The target is the sulfurtransferase TusA.

Target sequence: MSVVKPVLTVDVRGEMCPMPVLKTRQAITQINIGDVIEVLATDPASKSDLESWARKTGNKIVAVEEAETQAGVYRFLIQRLR

Starting antibody Fv, numbered sequentially along each chain: VH: EVQLVQSGAEVKKPGSSVKVSCKASGGTDNLYRISWVRQAPGQGLEWMGAIIPIFDIENYAQKFQGRVTITADESTSTAYMELSSLRSEDTAVYYCARMEPGQPFFQYWGQGTLVTVSS VL: NFMLTQPHSVSESPGKTVTISCTRSSGSIGSNVVQWYQQRPGSAPTTVIYENNKRLSGVPDRFSGSIDSSSNSASLTISGLKTEDEADYYCQSYDTSLDSEVFGGGTKLTVL

Here is the predicted structure of the unmutated complex.
Amino acid sequence: MSVVKPVLTVDVRGEMCPMPVLKTRQAITQINIGDVIEVLATDPASKSDLESWARKTGNKIVAVEEAETQAGVYRFLIQRLR
Amino acid sequence: EVQLVQSGAEVKKPGSSVKVSCKASGGTDNLYRISWVRQAPGQGLEWMGAIIPIFDIENYAQKFQGRVTITADESTSTAYMELSSLRSEDTAVYYCARMEPGQPFFQYWGQGTLVTVSS
Amino acid sequence: NFMLTQPHSVSESPGKTVTISCTRSSGSIGSNVVQWYQQRPGSAPTTVIYENNKRLSGVPDRFSGSIDSSSNSASLTISGLKTEDEADYYCQSYDTSLDSEVFGGGTKLTVL
Repeated sequence: MSVVKPVLTVDVRGEMCPMPVLKTRQAITQINIGDVIEVLATDPASKSDLESWARKTGNKIVAVEEAETQAGVYRFLIQRLR
Repeated sequence: EVQLVQSGAEVKKPGSSVKVSCKASGGTDNLYRISWVRQAPGQGLEWMGAIIPIFDIENYAQKFQGRVTITADESTSTAYMELSSLRSEDTAVYYCARMEPGQPFFQYWGQGTLVTVSS
Repeated sequence: NFMLTQPHSVSESPGKTVTISCTRSSGSIGSNVVQWYQQRPGSAPTTVIYENNKRLSGVPDRFSGSIDSSSNSASLTISGLKTEDEADYYCQSYDTSLDSEVFGGGTKLTVL
């Protein structure tokens, strides 16, 4: 069993709703099914927005790292499944 | 510049549903977020939920989960809020409010729709 | 989750300065940006301050916003008070634990 390391980092720190979702959607089309992207965001609405978007599009949030967040940074690992 | 025009006032009986519309005119961006905010007589503002129409993603306040449905029709630039199982405490003015992309505030507000729930 | 607490009412004379507080009940006020809205009787709210201290275009510079980590609060300050400033004022922030926008209870400003 291995953890797939992210192949791409989407840095949307400082950006606000809905730009984190827009840029994540754009980035996920650039990776293969099964690959993981890393998303770095500071907008507190990003967690709900990205969770809803992943659910609606059939993709998986593998991790959300709030406890390791520096100064209000949320780190998402999102696996493309579709 | 965007204008939000809401449907007219409604009088409803307890147990029924209401669907309020919010039509946008103007604007050039489809990345906006529409929230619904209500205000009972003499009370403060209460956020109910929101939709980002282009992504078809919704969020609902926990208090309204299961009773509120927010939808949008991009072809008519109209958002809708439907509240079911109405009770007298749902009597309020219902506002739609629009947040432009990249901005953390409600820049445009509809005129409000009074919904009165009475027996 | 948190609440935003505002005084129910404040009053002050024309030309003077008033400050409306907005205290966050849990977590840091600095974690999420704070907005301020003005609502006149019978009207929809309008934005005055966003991102803690930025004025919306067209808002007079006598309106200012700030946050204070020691009291865990945001403040709206209106200097040079005018009778037209008489309105209800709401602070607002986002609560990540509830995935919700949160409004303060509102403050009625009376200009005497």

All structures and binding outcomes described here come from computational prediction rather than measurement.

## Step 1: light-chain D99S

Light-chain D99, in CDR-L3, rests against target S48 and lies near the negatively charged target E51. For D99S, the model expects binding to rise, and this variant replaces the start as the reference, the best design so far. Serine only grazes S48, so the gain probably comes from relieving repulsion between two acidic side chains.

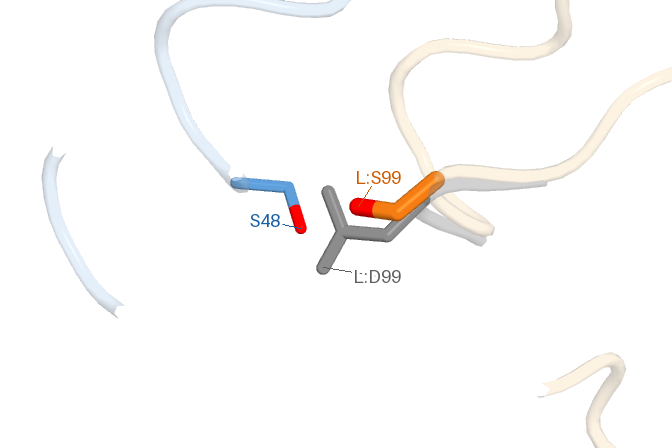
Light-chain D99S beside target S48, with the old side chain in gray, the new one in orange and the target in blue. The close-ups each come from a single predicted structure, whose polar contacts are dashed; the description keeps to bonds found in a majority of the models.

## Step 2: heavy-chain I52Y

Heavy-chain I52, in CDR-H2, sits against target P18. With I52Y on the binder, predicted binding is far below the reference, and isoleucine stays. The variant cannot be placed reliably on the target, so its contacts are unknown. A tyrosine ring may be too large for the space beside P18.

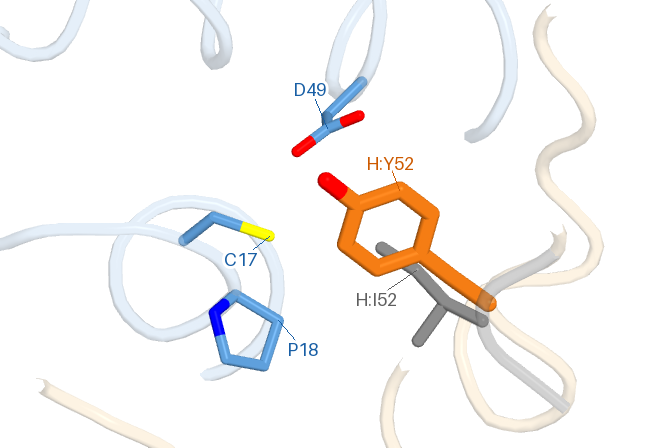
Heavy-chain I52Y laid onto the reference pose, with target C17, P18 and D49.

## Step 3: heavy-chain I57L

Heavy-chain I57, in CDR-H2, lies against S52 and W53 on a target helix. In a word, the prediction for I57L is worse, and the swap is dropped. Leucine keeps both contacts and also reaches target K56, so the contacts alone do not explain the loss. Moving the side-chain branch may spoil the fit against the helix.

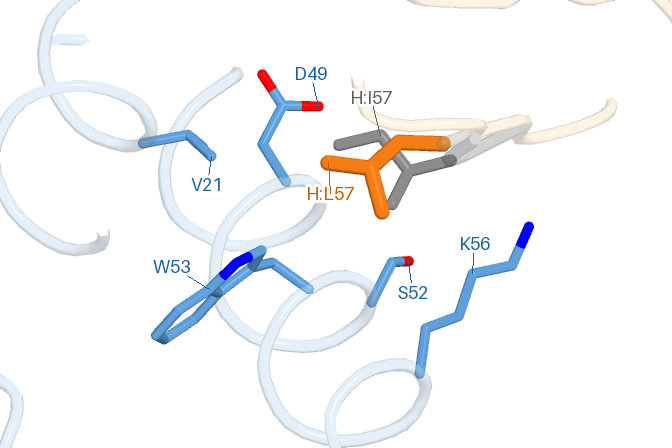
Heavy-chain I57L with target V21, D49, S52, W53 and K56.

## Step 4: heavy-chain R33V

Heavy-chain R33, in CDR-H1, makes only glancing contact with target C17 and A45. Where R33V is made, predicted affinity drops steeply, and the reference is unchanged. No dependable bound structure emerges. Arginine seems to matter more than its light contacts suggest, perhaps because its positive charge complements nearby target D49.

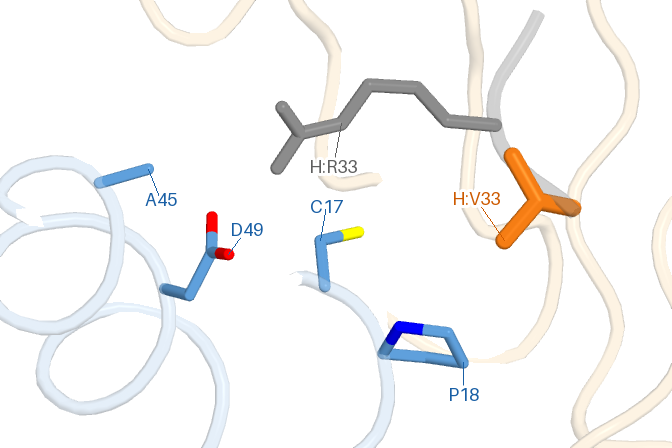
Heavy-chain R33V with target C17, P18, A45 and D49.

## Step 5: light-chain E51Y

Light-chain E51, in CDR-L2, touches M16 in a target loop. The predicted binding outlook for E51Y is neutral, so glutamate is retained. Tyrosine also touches M16, while target P18 gains a contact with heavy-chain F55 and loses one with heavy-chain P101. Either side chain appears to offer the methionine an adequate surface.

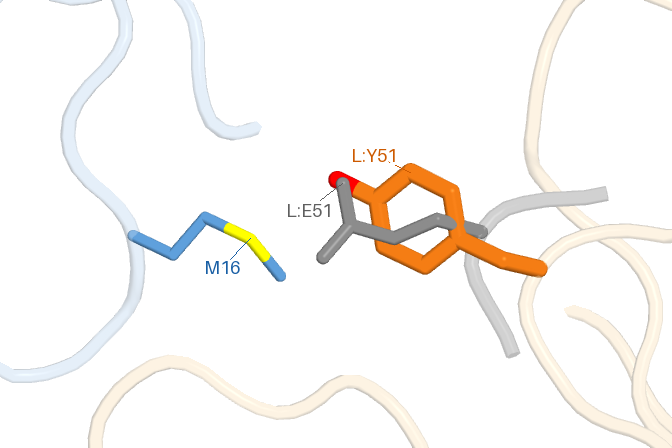
Light-chain E51Y beside target M16.

## Step 6: light-chain Y94V

Light-chain Y94, in CDR-L3, covers the helical target residues P44 and A45. For Y94V, the model expects binding to fall, and tyrosine stays. Valine has no consistent contact with the target, probably because it is too short.

Elsewhere, light-chain N32 leaves target P44, light-chain E51 leaves target M16, and heavy-chain D56 loses its backbone hydrogen bond to target K56. Heavy-chain I57 now touches target V21 and heavy-chain E58 forms a backbone hydrogen bond to target S52, but these apparently do not compensate.

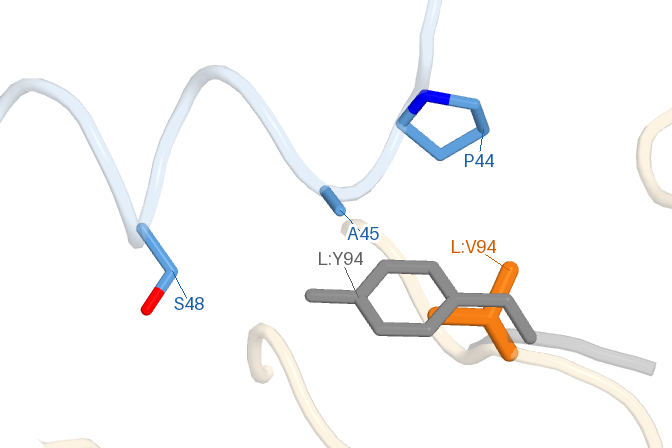
Light-chain Y94V with target P44, A45 and S48.

## Step 7: heavy-chain F55K

Heavy-chain F55, in CDR-H2, lies across V21, L22 and R25 on a target helix. F55K on the binder puts predicted binding far below the reference, and it is not kept. The model finds no trustworthy placement for the variant. Lysine would remove an aromatic ring from a largely hydrophobic patch and bring a positive charge near R25, and either could account for the loss.

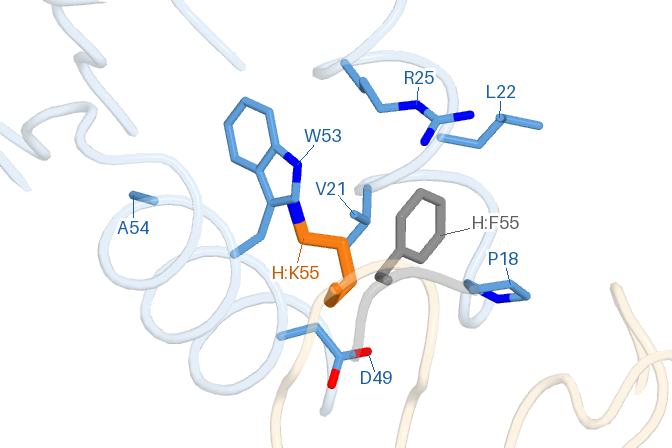
Heavy-chain F55K laid onto the reference pose, with target residues including P18, V21, L22 and R25.

## Step 8: heavy-chain R33L

This swap puts leucine in place of heavy-chain R33, which brushes target C17 and A45. Put briefly, the prediction for R33L is much worse, so arginine remains. The bound arrangement is too uncertain to interpret. Leucine is larger than valine yet also fares poorly, suggesting that hydrophobic bulk cannot replace a long, basic side chain here.

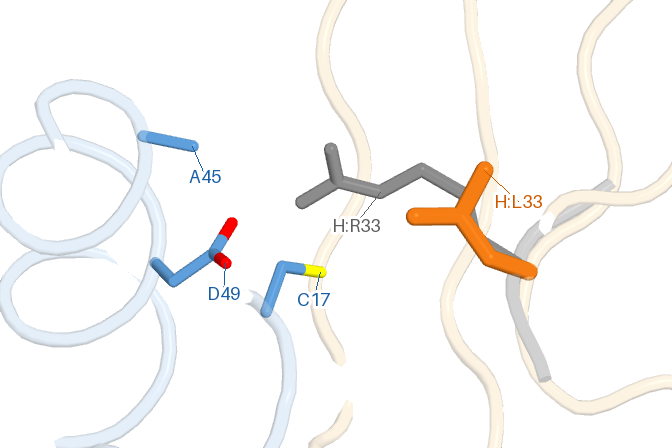
Heavy-chain R33L laid onto the reference pose, with target C17, A45 and D49.

## Step 9: heavy-chain L31V

Heavy-chain L31, in CDR-H1, makes a hydrophobic contact with target L22. Where L31V is made, modelled affinity falls sharply, and the reference stands. No reliable complex is available to show why. Valine is shorter and branches closer to the backbone, so it may fail to reach the target or may disturb the loop.

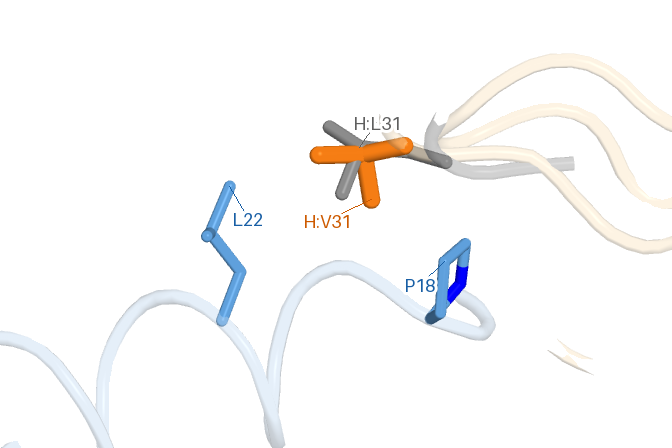
Heavy-chain L31V with target P18 and L22.

## Step 10: heavy-chain P104R

Heavy-chain P104, in CDR-H3, rests on target M16. The computed binding outlook for P104R is positive, and the swap joins light-chain D99S in the reference.

Arginine lightly touches target M16, C17, D43 and A45, while contacts from heavy-chain P101 to target P18 and from light-chain E51 to target M16 disappear. Packing therefore does not explain the gain. Attraction to the acidic D43 is a plausible cause, and removing proline may also let the loop adjust.

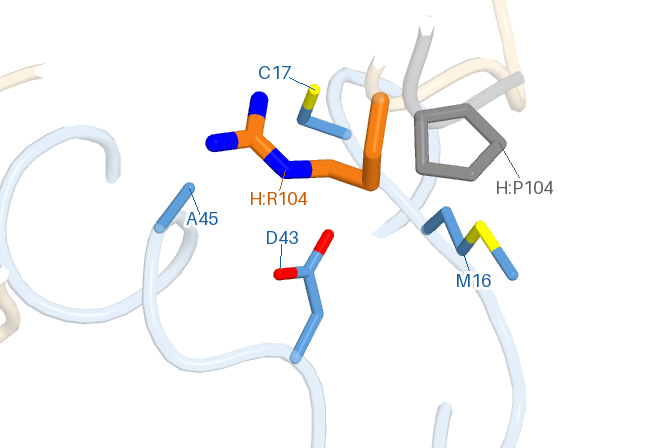
Heavy-chain P104R with target M16, C17, D43 and A45.

## Step 11: heavy-chain I57L

In the updated reference, heavy-chain I57 contacts target D49, S52 and W53. For I57L in this background, the model expects binding to fall, and isoleucine is kept. Leucine retains S52 and W53 but loses D49, and heavy-chain I52 comes away from target P18. A loss in both backgrounds suggests that shape matters here, since the two residues are alike in size and hydrophobicity.

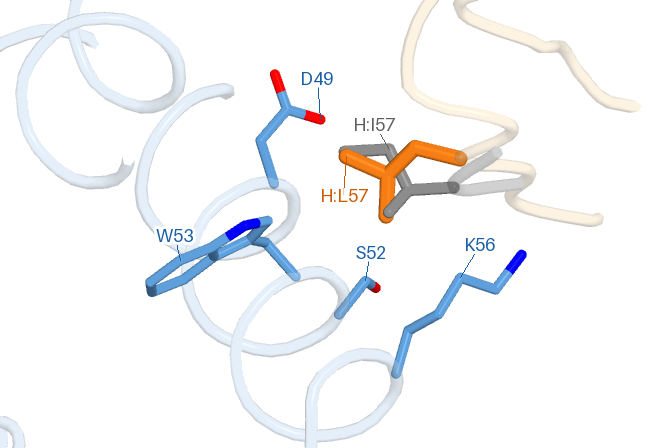
Heavy-chain I57L with target D49, S52, W53 and K56.

## Step 12: heavy-chain I57R

Arginine replaces the same heavy-chain isoleucine, which sits against target D49, S52 and W53. With I57R on the binder, predicted binding is sharply down from the reference, and the swap is discarded. Its binding geometry is unresolved. Although D49 offers an opposite charge, arginine may be too long for the site and could be repelled by target K56.

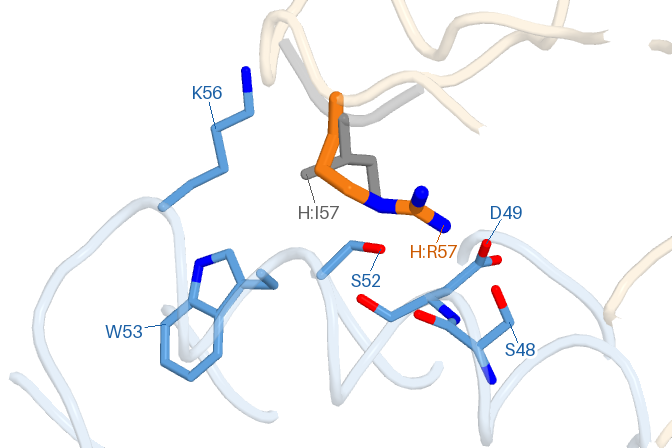
Heavy-chain I57R laid onto the reference pose, with target S48, D49, S52, W53 and K56.

## Step 13: heavy-chain R104M

Heavy-chain R104 skims target M16, C17, D43 and A45. The one-word prediction for R104M is worse, so arginine stays.

Methionine settles against target M16 and P44. On the heavy chain, L31 also gains contact with target P18, E58 a backbone hydrogen bond to target S52, and N59 a hydrogen bond to target S48. A loss despite these additions suggests that positive charge near D43 is worth more than extra packing.

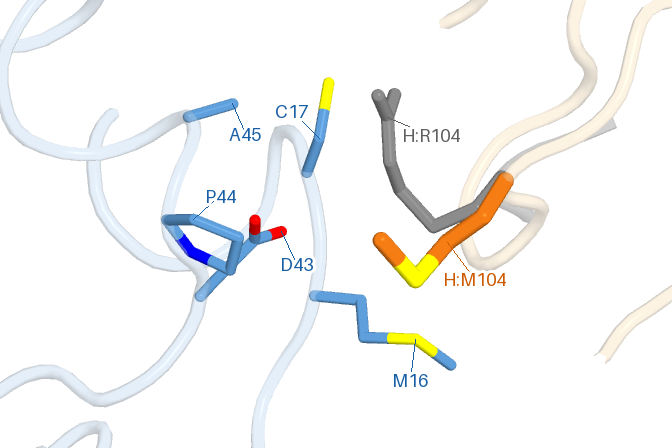
Heavy-chain R104M with target M16, C17, D43, P44 and A45.

## Step 14: heavy-chain Q103V

Heavy-chain Q103, in CDR-H3, just reaches target C17. Where Q103V is made, predicted affinity is essentially preserved, and the reference keeps glutamine. Valine makes only faint contact with target M16 and C17. Neither side chain engages the target closely, which may explain the tolerance.

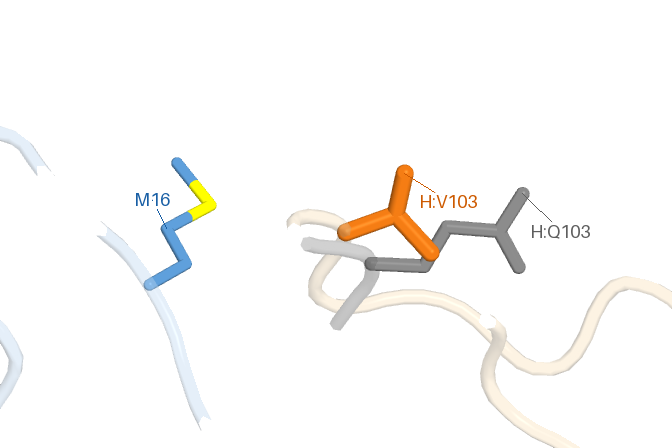
Heavy-chain Q103V beside target M16.

## Step 15: heavy-chain R33K

In the current reference, heavy-chain R33 forms a salt bridge with target D49. The predicted binding outlook for R33K is neutral, and the swap is not carried forward.

Lysine only grazes target C17, without the bridge. Heavy-chain L31, I52 and D56 gain contacts with target P18, C17 and K56, respectively, while heavy-chain E58 loses its salt bridge to K56. Taken with valine and leucine, this suggests that a long, positive side chain matters more than the exact pairing with D49.

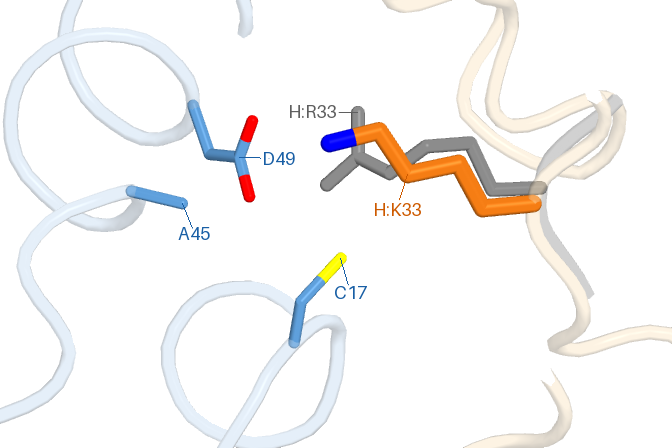
Heavy-chain R33K with target C17, A45 and D49.

## Step 16: heavy-chain G102M

Heavy-chain G102, in CDR-H3, forms a backbone-to-backbone hydrogen bond with target C17. For G102M, the model expects binding to rise, and the variant becomes the reference.

Methionine keeps that bond and adds contacts with target M16 and M19. Target P18 now meets heavy-chain L31 and P101 and loses heavy-chain I52. The gain probably comes from covering hydrophobic surface that glycine, with no side chain, cannot reach.

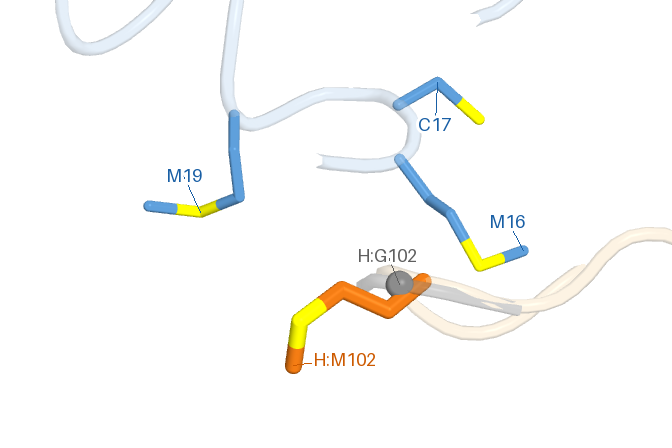
Heavy-chain G102M with target M16, C17 and M19.

## Step 17: heavy-chain R104K

Heavy-chain R104 now lies against target M16. R104K on the binder leaves predicted binding about level with the reference, so arginine is retained. Lysine keeps the M16 contact and forms a salt bridge with target D43. The similar outcomes fit a general preference for positive charge here, with no clear benefit from that particular bridge.

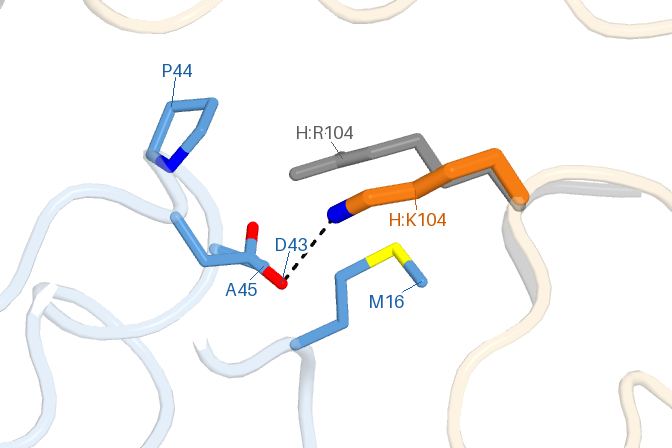
Heavy-chain R104K with target M16, D43, P44 and A45.

## Overall best design

The best design is the reference from step 16, which carries light-chain D99S and heavy-chain P104R and G102M. It is predicted to bind far better than the start, with moderate confidence in the modelled interface.

Final sequence: VH: EVQLVQSGAEVKKPGSSVKVSCKASGGTDNLYRISWVRQAPGQGLEWMGAIIPIFDIENYAQKFQGRVTITADESTSTAYMELSSLRSEDTAVYYCARMEPMQRFFQYWGQGTLVTVSS VL: NFMLTQPHSVSESPGKTVTISCTRSSGSIGSNVVQWYQQRPGSAPTTVIYENNKRLSGVPDRFSGSIDSSSNSASLTISGLKTEDEADYYCQSYDTSLSSEVFGGGTKLTVL

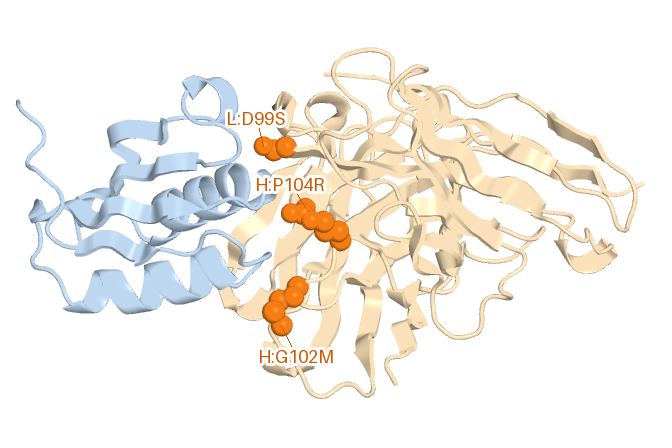
The final complex, with the target in pale blue, the binder in pale orange and the side chains that differ from the start as orange spheres.

## What the predictions favor

The predictions favor hydrophobic cover for the target loop from M16 to M19 and the helix that follows. On the heavy chain, F55 spans target P18, V21, L22 and R25, while L31 and P101 meet P18. Heavy-chain M102 covers both target methionines and keeps a backbone hydrogen bond to C17. Along the helical stretch from target P44 to K56, the preference is for tyrosine at light-chain 94 and isoleucine at heavy-chain 57, supported by light-chain T96 on P44 and a hydrogen bond from heavy-chain N59 to S48.

They also favor complementary charge: arginine or lysine at heavy-chain 33 and 104, near target D49 and D43, and a neutral serine at light-chain 99, near target E51. Heavy-chain D56 and E58 pair with target K56, although no swap tests them.

The predictions argue against removing either positive charge, shortening heavy-chain L31 or light-chain Y94 to valine, placing a bulky ring at heavy-chain 52, or making heavy-chain 55 or 57 basic. At heavy-chain 57, even the conservative swap to leucine is expected to weaken binding.